# Substitutions in a minibinder against GroES

A tyrosine carried on a loop is the most distinctive residue of this site on GroES, the bacterial co-chaperonin. The site also includes a strand-borne arginine, an aspartate in a helical segment and hydrophobic residues near the N-terminus.

Target sequence: MNFQPLGKRVLVERVEETKTTASGIIIPDNAKEKPLSGEVKAVGPEVEGVKTGDKVVFAKYGGTEINLDDKTYLVLNIDDVLGVIK

Starting binder, with 74 residues and two helices: AEAGFSPLLRRDLAELFALQAQIQGEFQARVRANPSGEPSPEDFREFSRRLDEADPFLRRFERRAAEEEARRAQ

Computed backbone of the complex, before any changes:
């Protein structure tokens, strides 16, 4: 399936799945929680500085989960990306 | 002293995540209703609009969380 983010959003596949518990959404309880990382699978037309294949670090609460073809991805605004790991 | 978000911030974050889950569920329901099982261009636009509606809540949460963390660091 081809998912094309719009605007300044990116599609990211998390390196380690942070699944919701059986009953709900995992909610971070402080700012000290370790940020998540993932691989960029697609970028919106307004995105600069990040491209498909890059590894990015982002805050756990910064994006929206979406399931595509039985895989879980994360849709992030580029403003929620904390950094890029080459 | 306990480190962490205040109960009010935790509630605000829970509401944000519930909104995001609702937006994802709306998108998936639209995709599921398509005969192809694939998102249409309009489905992407609606998803993007709903995410745009949620962004200000995330920005406010981030701002308030940083303010609380700064106060605790004293």
């Amino acid at each position: 399936m081809n998912f094309q983010p719009l605007g300044k959003r990116v599609l990211v596949e998390r390196v380690e799945e942070t699944k919701t518990t059986a009953s709900g959404i995992i909610i971070p309880d402080n700012a000290k929680e370790k940020p998540l990382s993932g691989e960029v699978k697609a970028v919106g037309p307004e995105v600069e500085g990040v491209k498909t294949g890059d590894k990015v670090v982002f805050a756990k609460y910064g994006g929206t989960e979406i399931n595509l073809d039985d895989k879980t991805y994360l849709v992030l605004n580029i403003d929620d990306v904390l950094g890029v790991i080459k | 002293a306990e480190a962490g978000f205040s109960p009010l911030l935790r509630r605000d974050l829970a509401e944000l995540f519930a909104l995001q889950a609702q937006i994802q569920g709306e998108f998936q329901a639209r995709v599921r209703a398509n005969p192809s099982g694939e998102p249409s261009p309009e489905d992407f636009r609606e998803f993007s609009r709903r995410l745009d509606e949620a962004d200000p809540f995330l920005r406010r949460f981030e701002r308030r969380a940083a303010e609380e963390e700064a106060r605790r660091a004293q």

All structures and binding effects described here are computed predictions, not measurements. Each step modifies the best design so far and is compared with it. Substitutions always refer to the binder, and GroES residues are marked as the target's.

## Step 1: S48D

S48D, in helix 2, underperforms the starting design in silico by a wide margin. Ser48 only grazes target Leu6 and Arg9, and the variant yields no reliable complex. Despite the nearby arginine, a larger, charged side chain may be hard to accommodate here.

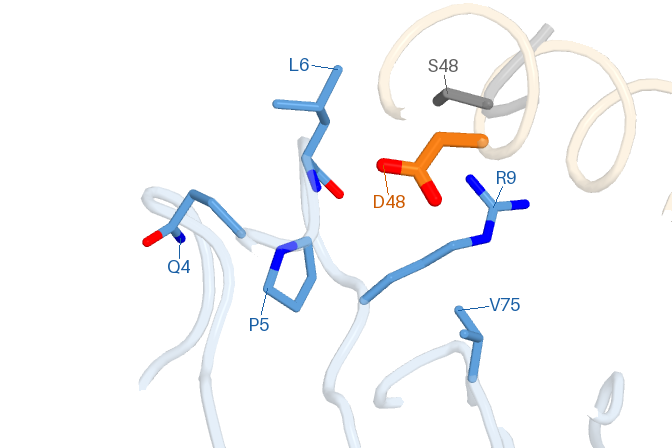
S48D overlaid on the earlier pose, with the old side chain gray, the new one orange and target residues, including Leu6 and Arg9, blue. These views use one predicted model apiece and draw its polar contacts as dashes; the text follows the consensus of the predictions, so the two can differ.

## Step 2: F5W/Q24A

F5W/Q24A outperforms the start in silico and is carried forward. In the binder's N-terminal loop, Phe5 lies against target Pro28, Asn30 and Ala31, whereas Trp5 meets target Tyr61. In helix 1, Ala24 gives up glutamine's packing against target Glu65 and Ile66. Either the aromatic pairing or the smaller side chain could be responsible.

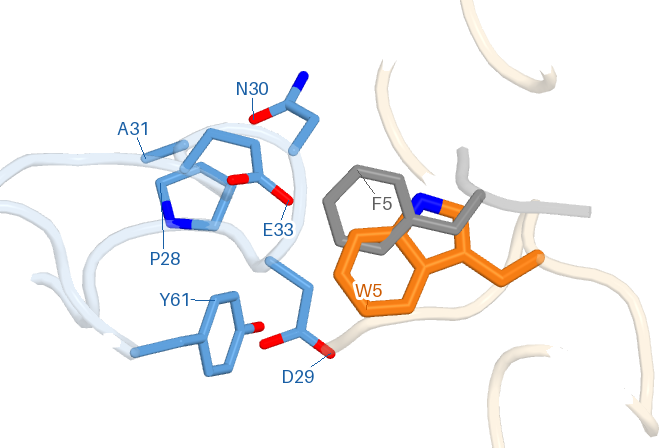
F5W with target Pro28, Asn30, Ala31 and Tyr61.

## Step 3: Q28L/F44W

With Q28L/F44W, the design underperforms in silico. Leu28 in helix 1 reaches target Leu68 but cannot keep glutamine's hydrogen bond to the target Asn67 backbone. Trp44 in helix 2 spreads over target Phe3, Gln4 and Pro5, while binder Phe27 and Phe47 lose touch with that phenylalanine. Both crowding and the missing bond are plausible costs.

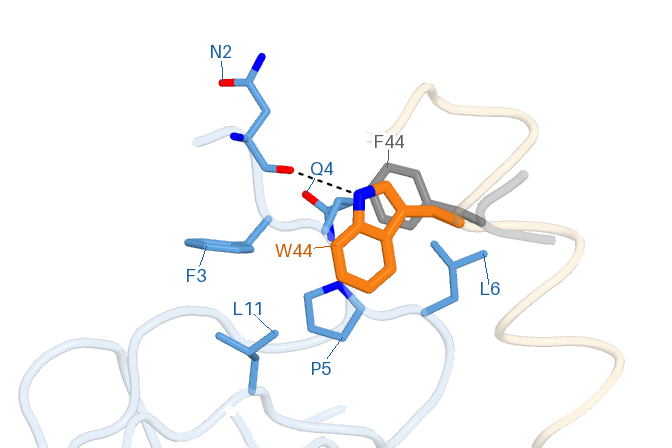
F44W beside target Phe3, Gln4, Pro5 and Leu6.

## Step 4: Q20L/S48V

Q20L/S48V underperforms heavily in silico. Beforehand, Gln20 in helix 1 rests on target Thr64 and Ser48 on target Leu6; afterwards, the binder cannot be placed with confidence. This fits a need for a small residue at position 48, although Q20L may contribute.

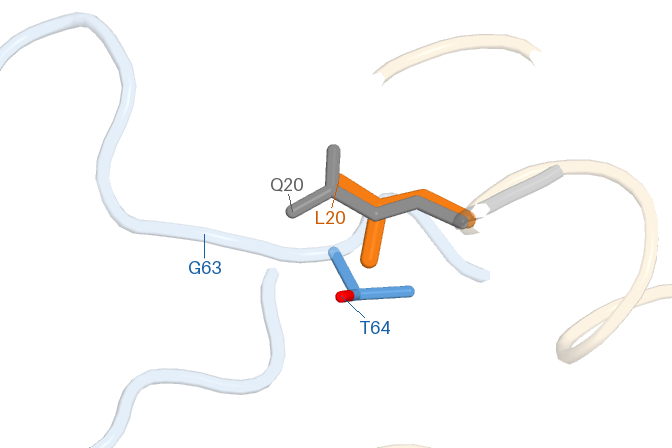
Q20L overlaid on the earlier pose, near target Gly63 and Thr64.

## Step 5: D52W

In silico, the helix 2 substitution D52W underperforms. Asp52 forms a salt bridge with target Arg9, which tryptophan merely brushes. Losing the charge pair probably outweighs a new contact between binder Glu69 and target Lys32.

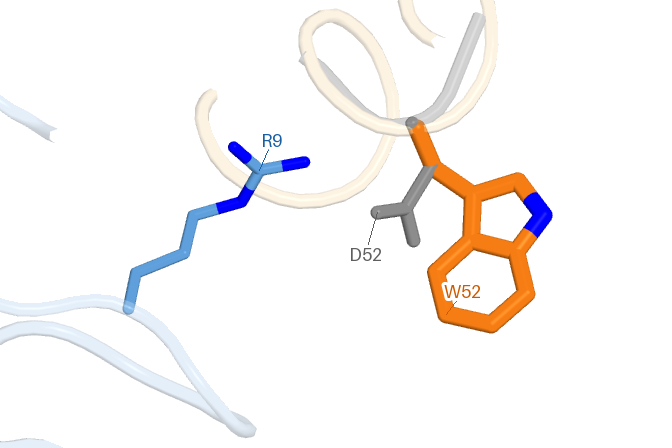
D52W beside target Arg9.

## Step 6: D55W/L58Y

The helix 2 pair D55W/L58Y underperforms in silico. Asp55 pairs with target Arg9 and hydrogen-bonds to target Asn77, whereas Trp55 only leans on the asparagine. Tyr58 keeps leucine's contact with target Gly62, adding target Tyr61 and a hydrogen bond to target Asp80. The lost salt bridge is a likely cost, though it is not isolated.

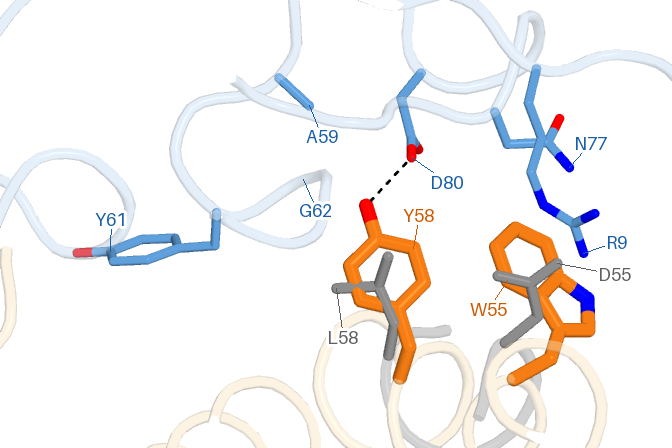
D55W/L58Y with target Arg9, Tyr61, Asn77 and Asp80.

## Step 7: E62R

E62R, in helix 2, roughly matches the best design so far in silico and is not retained. Glu62 sits near the like-charged target Asp80; arginine forms a salt bridge there and hydrogen-bonds to the target Lys60 backbone. These seemingly better contacts do not explain the tie.

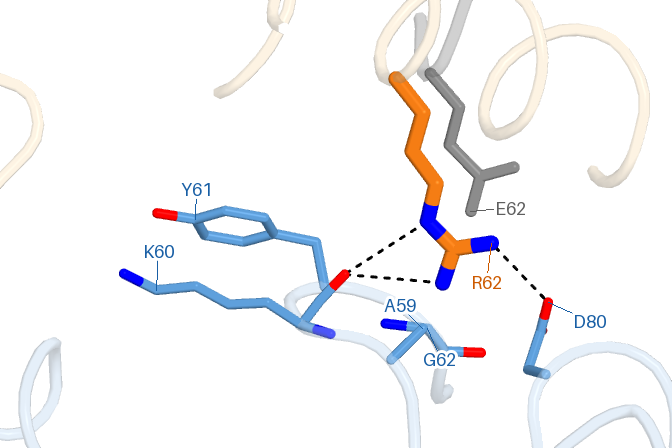
E62R with target Lys60 and Asp80.

## Step 8: W5F/L58K

W5F/L58K leaves performance in silico about unchanged and is set aside. Phe5 contacts target Tyr61, as tryptophan does, while Lys58 trades packing against target Gly62 for a salt bridge to target Asp80. Again, a positive charge beside this aspartate brings no evident advantage.

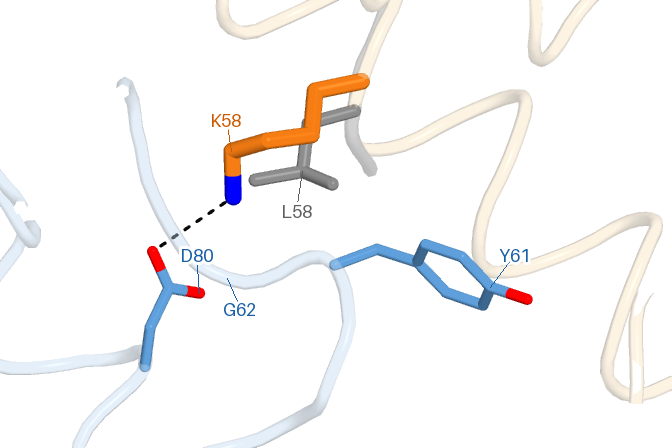
L58K with target Tyr61, Gly62 and Asp80.

## Step 9: V31W/L51Q

The V31W/L51Q variant underperforms in silico. Val31 in helix 1 scarcely reaches target Met1, whereas Trp31 meets target Phe3 and Leu68. Leu51 in helix 2 lies across target Arg9 and Thr64. Glutamine hydrogen-bonds to the threonine instead and loses a backbone hydrogen bond to the arginine. Position 51 may prefer a nonpolar side chain, but Trp31 could also be responsible.

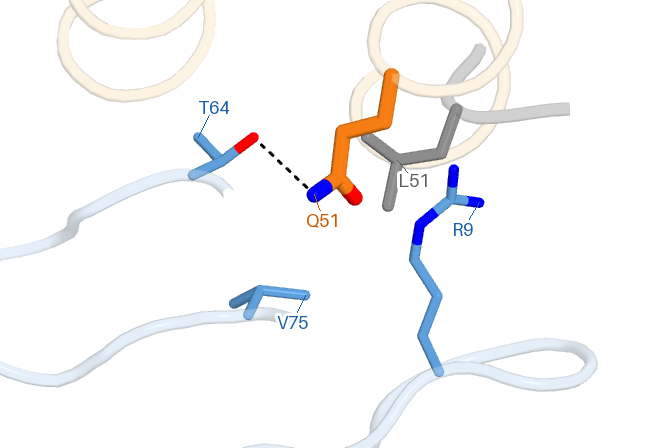
L51Q with target Arg9, Thr64 and Val75.

## Step 10: F44L

F44L outperforms the best design so far in silico and is kept. Leucine retains phenylalanine's partners, target Phe3 and Leu6. Binder Arg45 now also reaches target Leu6, while binder Gln20 leaves target Thr64. A smaller hydrophobic residue seems to fit this patch better, consistent with the tryptophan result in step 3.

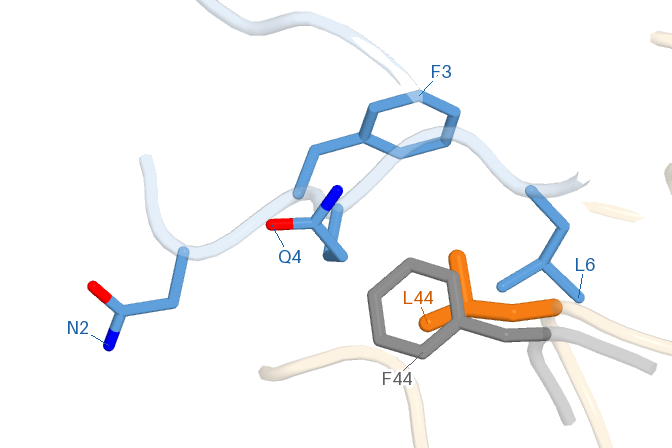
F44L beside target Phe3 and Leu6.

## Step 11: E38S/L51Y

Combining E38S and L51Y gives a design that underperforms in silico. Loop residue Glu38 rests against target Asn2, which serine hardly reaches. Tyr51 adds contact with target Val75 and a hydrogen bond to the target Asn77 backbone. However, target Arg9 loses both the backbone hydrogen bond with binder position 51 and the salt bridge with binder Asp55, suggesting that the ring disturbs this region. The effects of the two substitutions remain unseparated.

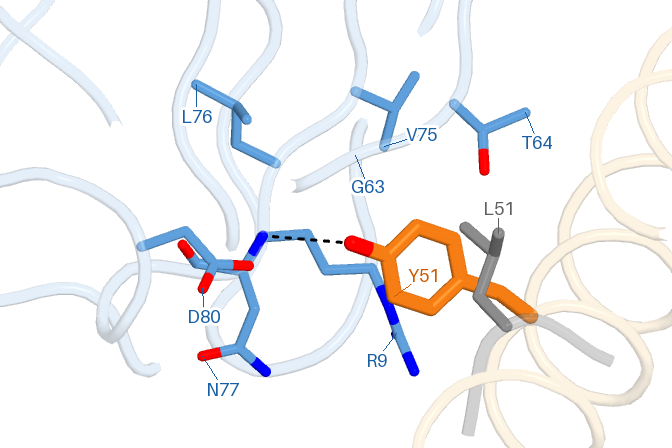
L51Y with target Arg9, Thr64, Val75 and Asn77.

## Step 12: A24L/L51F

A24L/L51F underperforms by a large margin in silico. Ala24 lightly touches the target strand from Thr64 to Ile66, and Leu51 covers target Arg9 and Thr64. Enlarging both leaves no dependable pose, perhaps because one or both overfill the space along this strand.

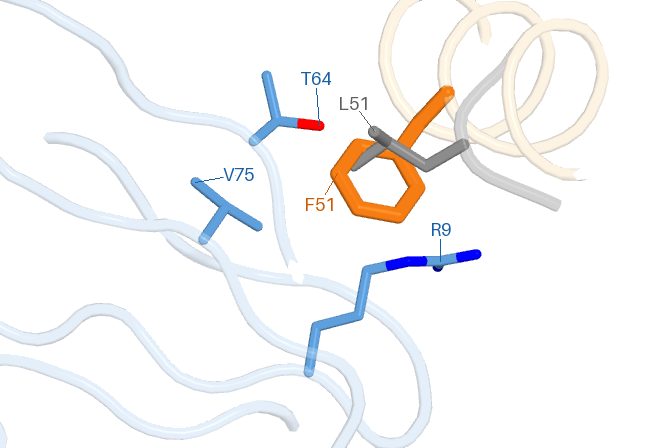
L51F with target Arg9, Thr64 and Val75.

## Step 13: F17R

In silico, F17R is about level with the best design so far, so Phe17 stays in helix 1. Arginine preserves the packing against target Tyr61 and adds hydrogen bonds to the backbone of target Tyr61 and Gly63. The cost of partly burying a charge may offset them.

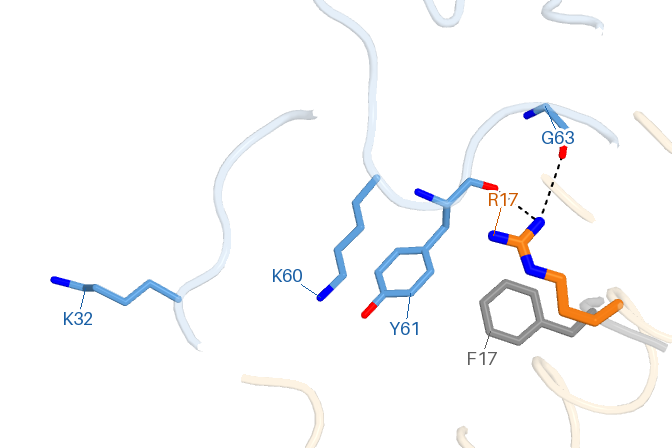
F17R with target Lys32, Lys60, Tyr61 and Gly63.

## Step 14: A65L

A65L, in helix 2, outperforms in silico and is carried forward. Alanine makes no lasting target contact, whereas leucine reaches target Tyr61, and binder Gln20 regains target Thr64. Additional nonpolar cover for the tyrosine ring probably accounts for the gain.

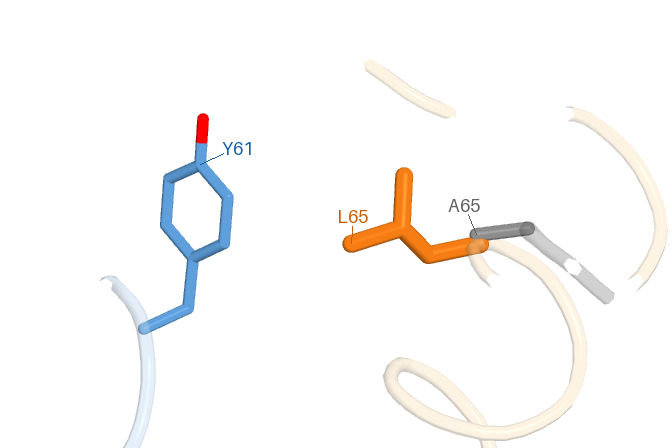
A65L beside target Tyr61.

## Step 15: A1S/F17R

With A1S/F17R, the design outperforms in silico, and both substitutions stay. The binder's first residue has no persistent target contact before or after. Arg17 again adds hydrogen bonds to the backbone of target Tyr61 and Gly63. The contacts leave the difference from step 13 unexplained; Ser1 or the presence of Leu65 may matter.

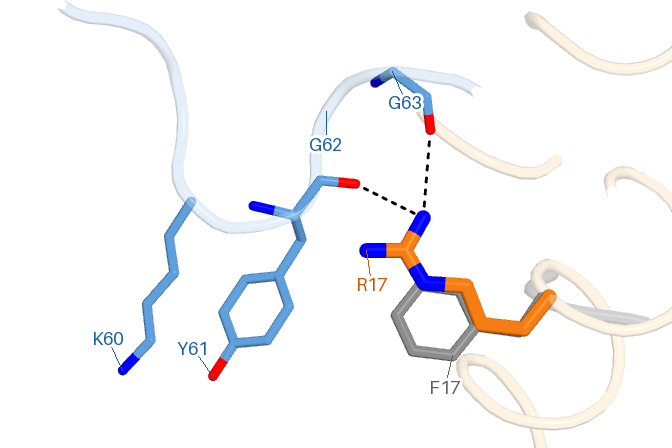
F17R with target Lys60, Tyr61, Gly62 and Gly63.

## Step 16: W5F/E62Q

W5F/E62Q outperforms in silico and becomes the best design so far. Phe5 stays against target Tyr61, and Gln62 replaces a like-charge approach to target Asp80 with a hydrogen bond. Relief of repulsion may help, but arginine also removes it without benefit in step 7, and the share due to W5F is unknown.

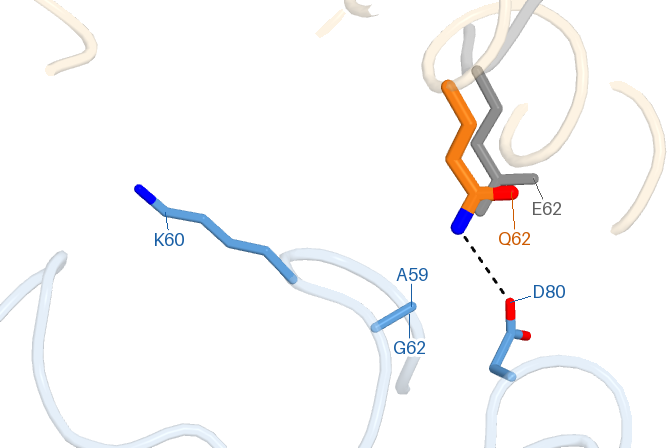
E62Q with target Lys60, Gly62 and Asp80.

## Step 17: D55Y/Q62Y

In silico, D55Y/Q62Y underperforms severely. Tyr55 exchanges the salt bridge to target Arg9 for contacts with target Asn77 and Asp80, hydrogen-bonding to the latter. Tyr62 loses glutamine's bond to that aspartate and lies on target Tyr61 and Gly62, while binder Glu2 loses its hydrogen bond to target Tyr61. The broken charge pair echoes step 6, though either substitution may be at fault.

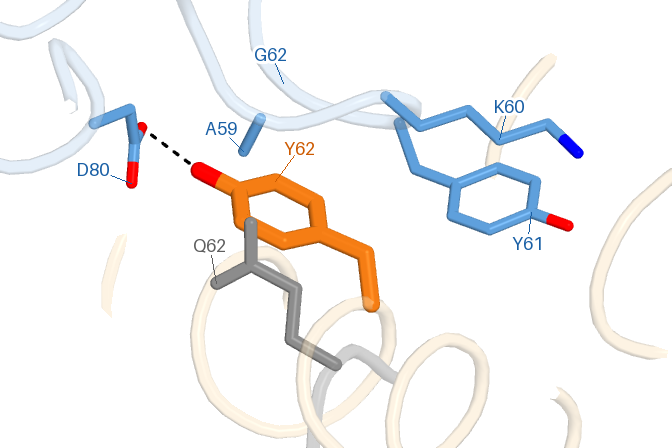
Q62Y with target Tyr61, Gly62 and Asp80.

## Final design

The best design overall comes from step 16 and far outperforms the start in silico. It carries A1S/F17R/Q24A/F44L/E62Q/A65L, with position 5 back at phenylalanine, and its interface is predicted with confidence.

Final sequence: SEAGFSPLLRRDLAELRALQAQIAGEFQARVRANPSGEPSPEDLREFSRRLDEADPFLRRFQRRLAEEEARRAQ

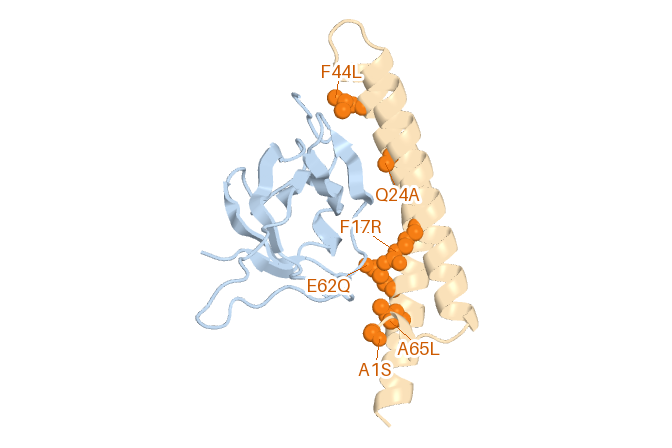
The final complex, with the target pale blue, the binder pale orange and side chains that differ from the start as orange spheres.

## What GroES wants from a binder

Around target Tyr61, the predictions favor nonpolar cover from binder Phe5, Leu13, Phe61 and Leu65, with either phenylalanine or arginine tolerated at position 17. Target Phe3 anchors another hydrophobic patch, met by binder Phe27, Leu44 and Phe47; leucine is preferred to phenylalanine at position 44.

The favored polar contacts are salt bridges from binder Asp52 and Asp55 to target Arg9, and hydrogen bonds from binder Gln20 and Gln28 to the backbone of target Gly63 and Asn67. Target Asp80 is met by binder Arg59 and neutral Gln62, and extra positive charge nearby shows no predicted benefit.

Finally, the predictions favor keeping serine at binder position 48, alanine at 24 and leucine at 51. They argue against aspartate at 48, aromatic residues at 51, and aromatic replacements for the aspartates facing target Arg9, although the evidence at positions 24, 51 and 55 comes only from paired substitutions.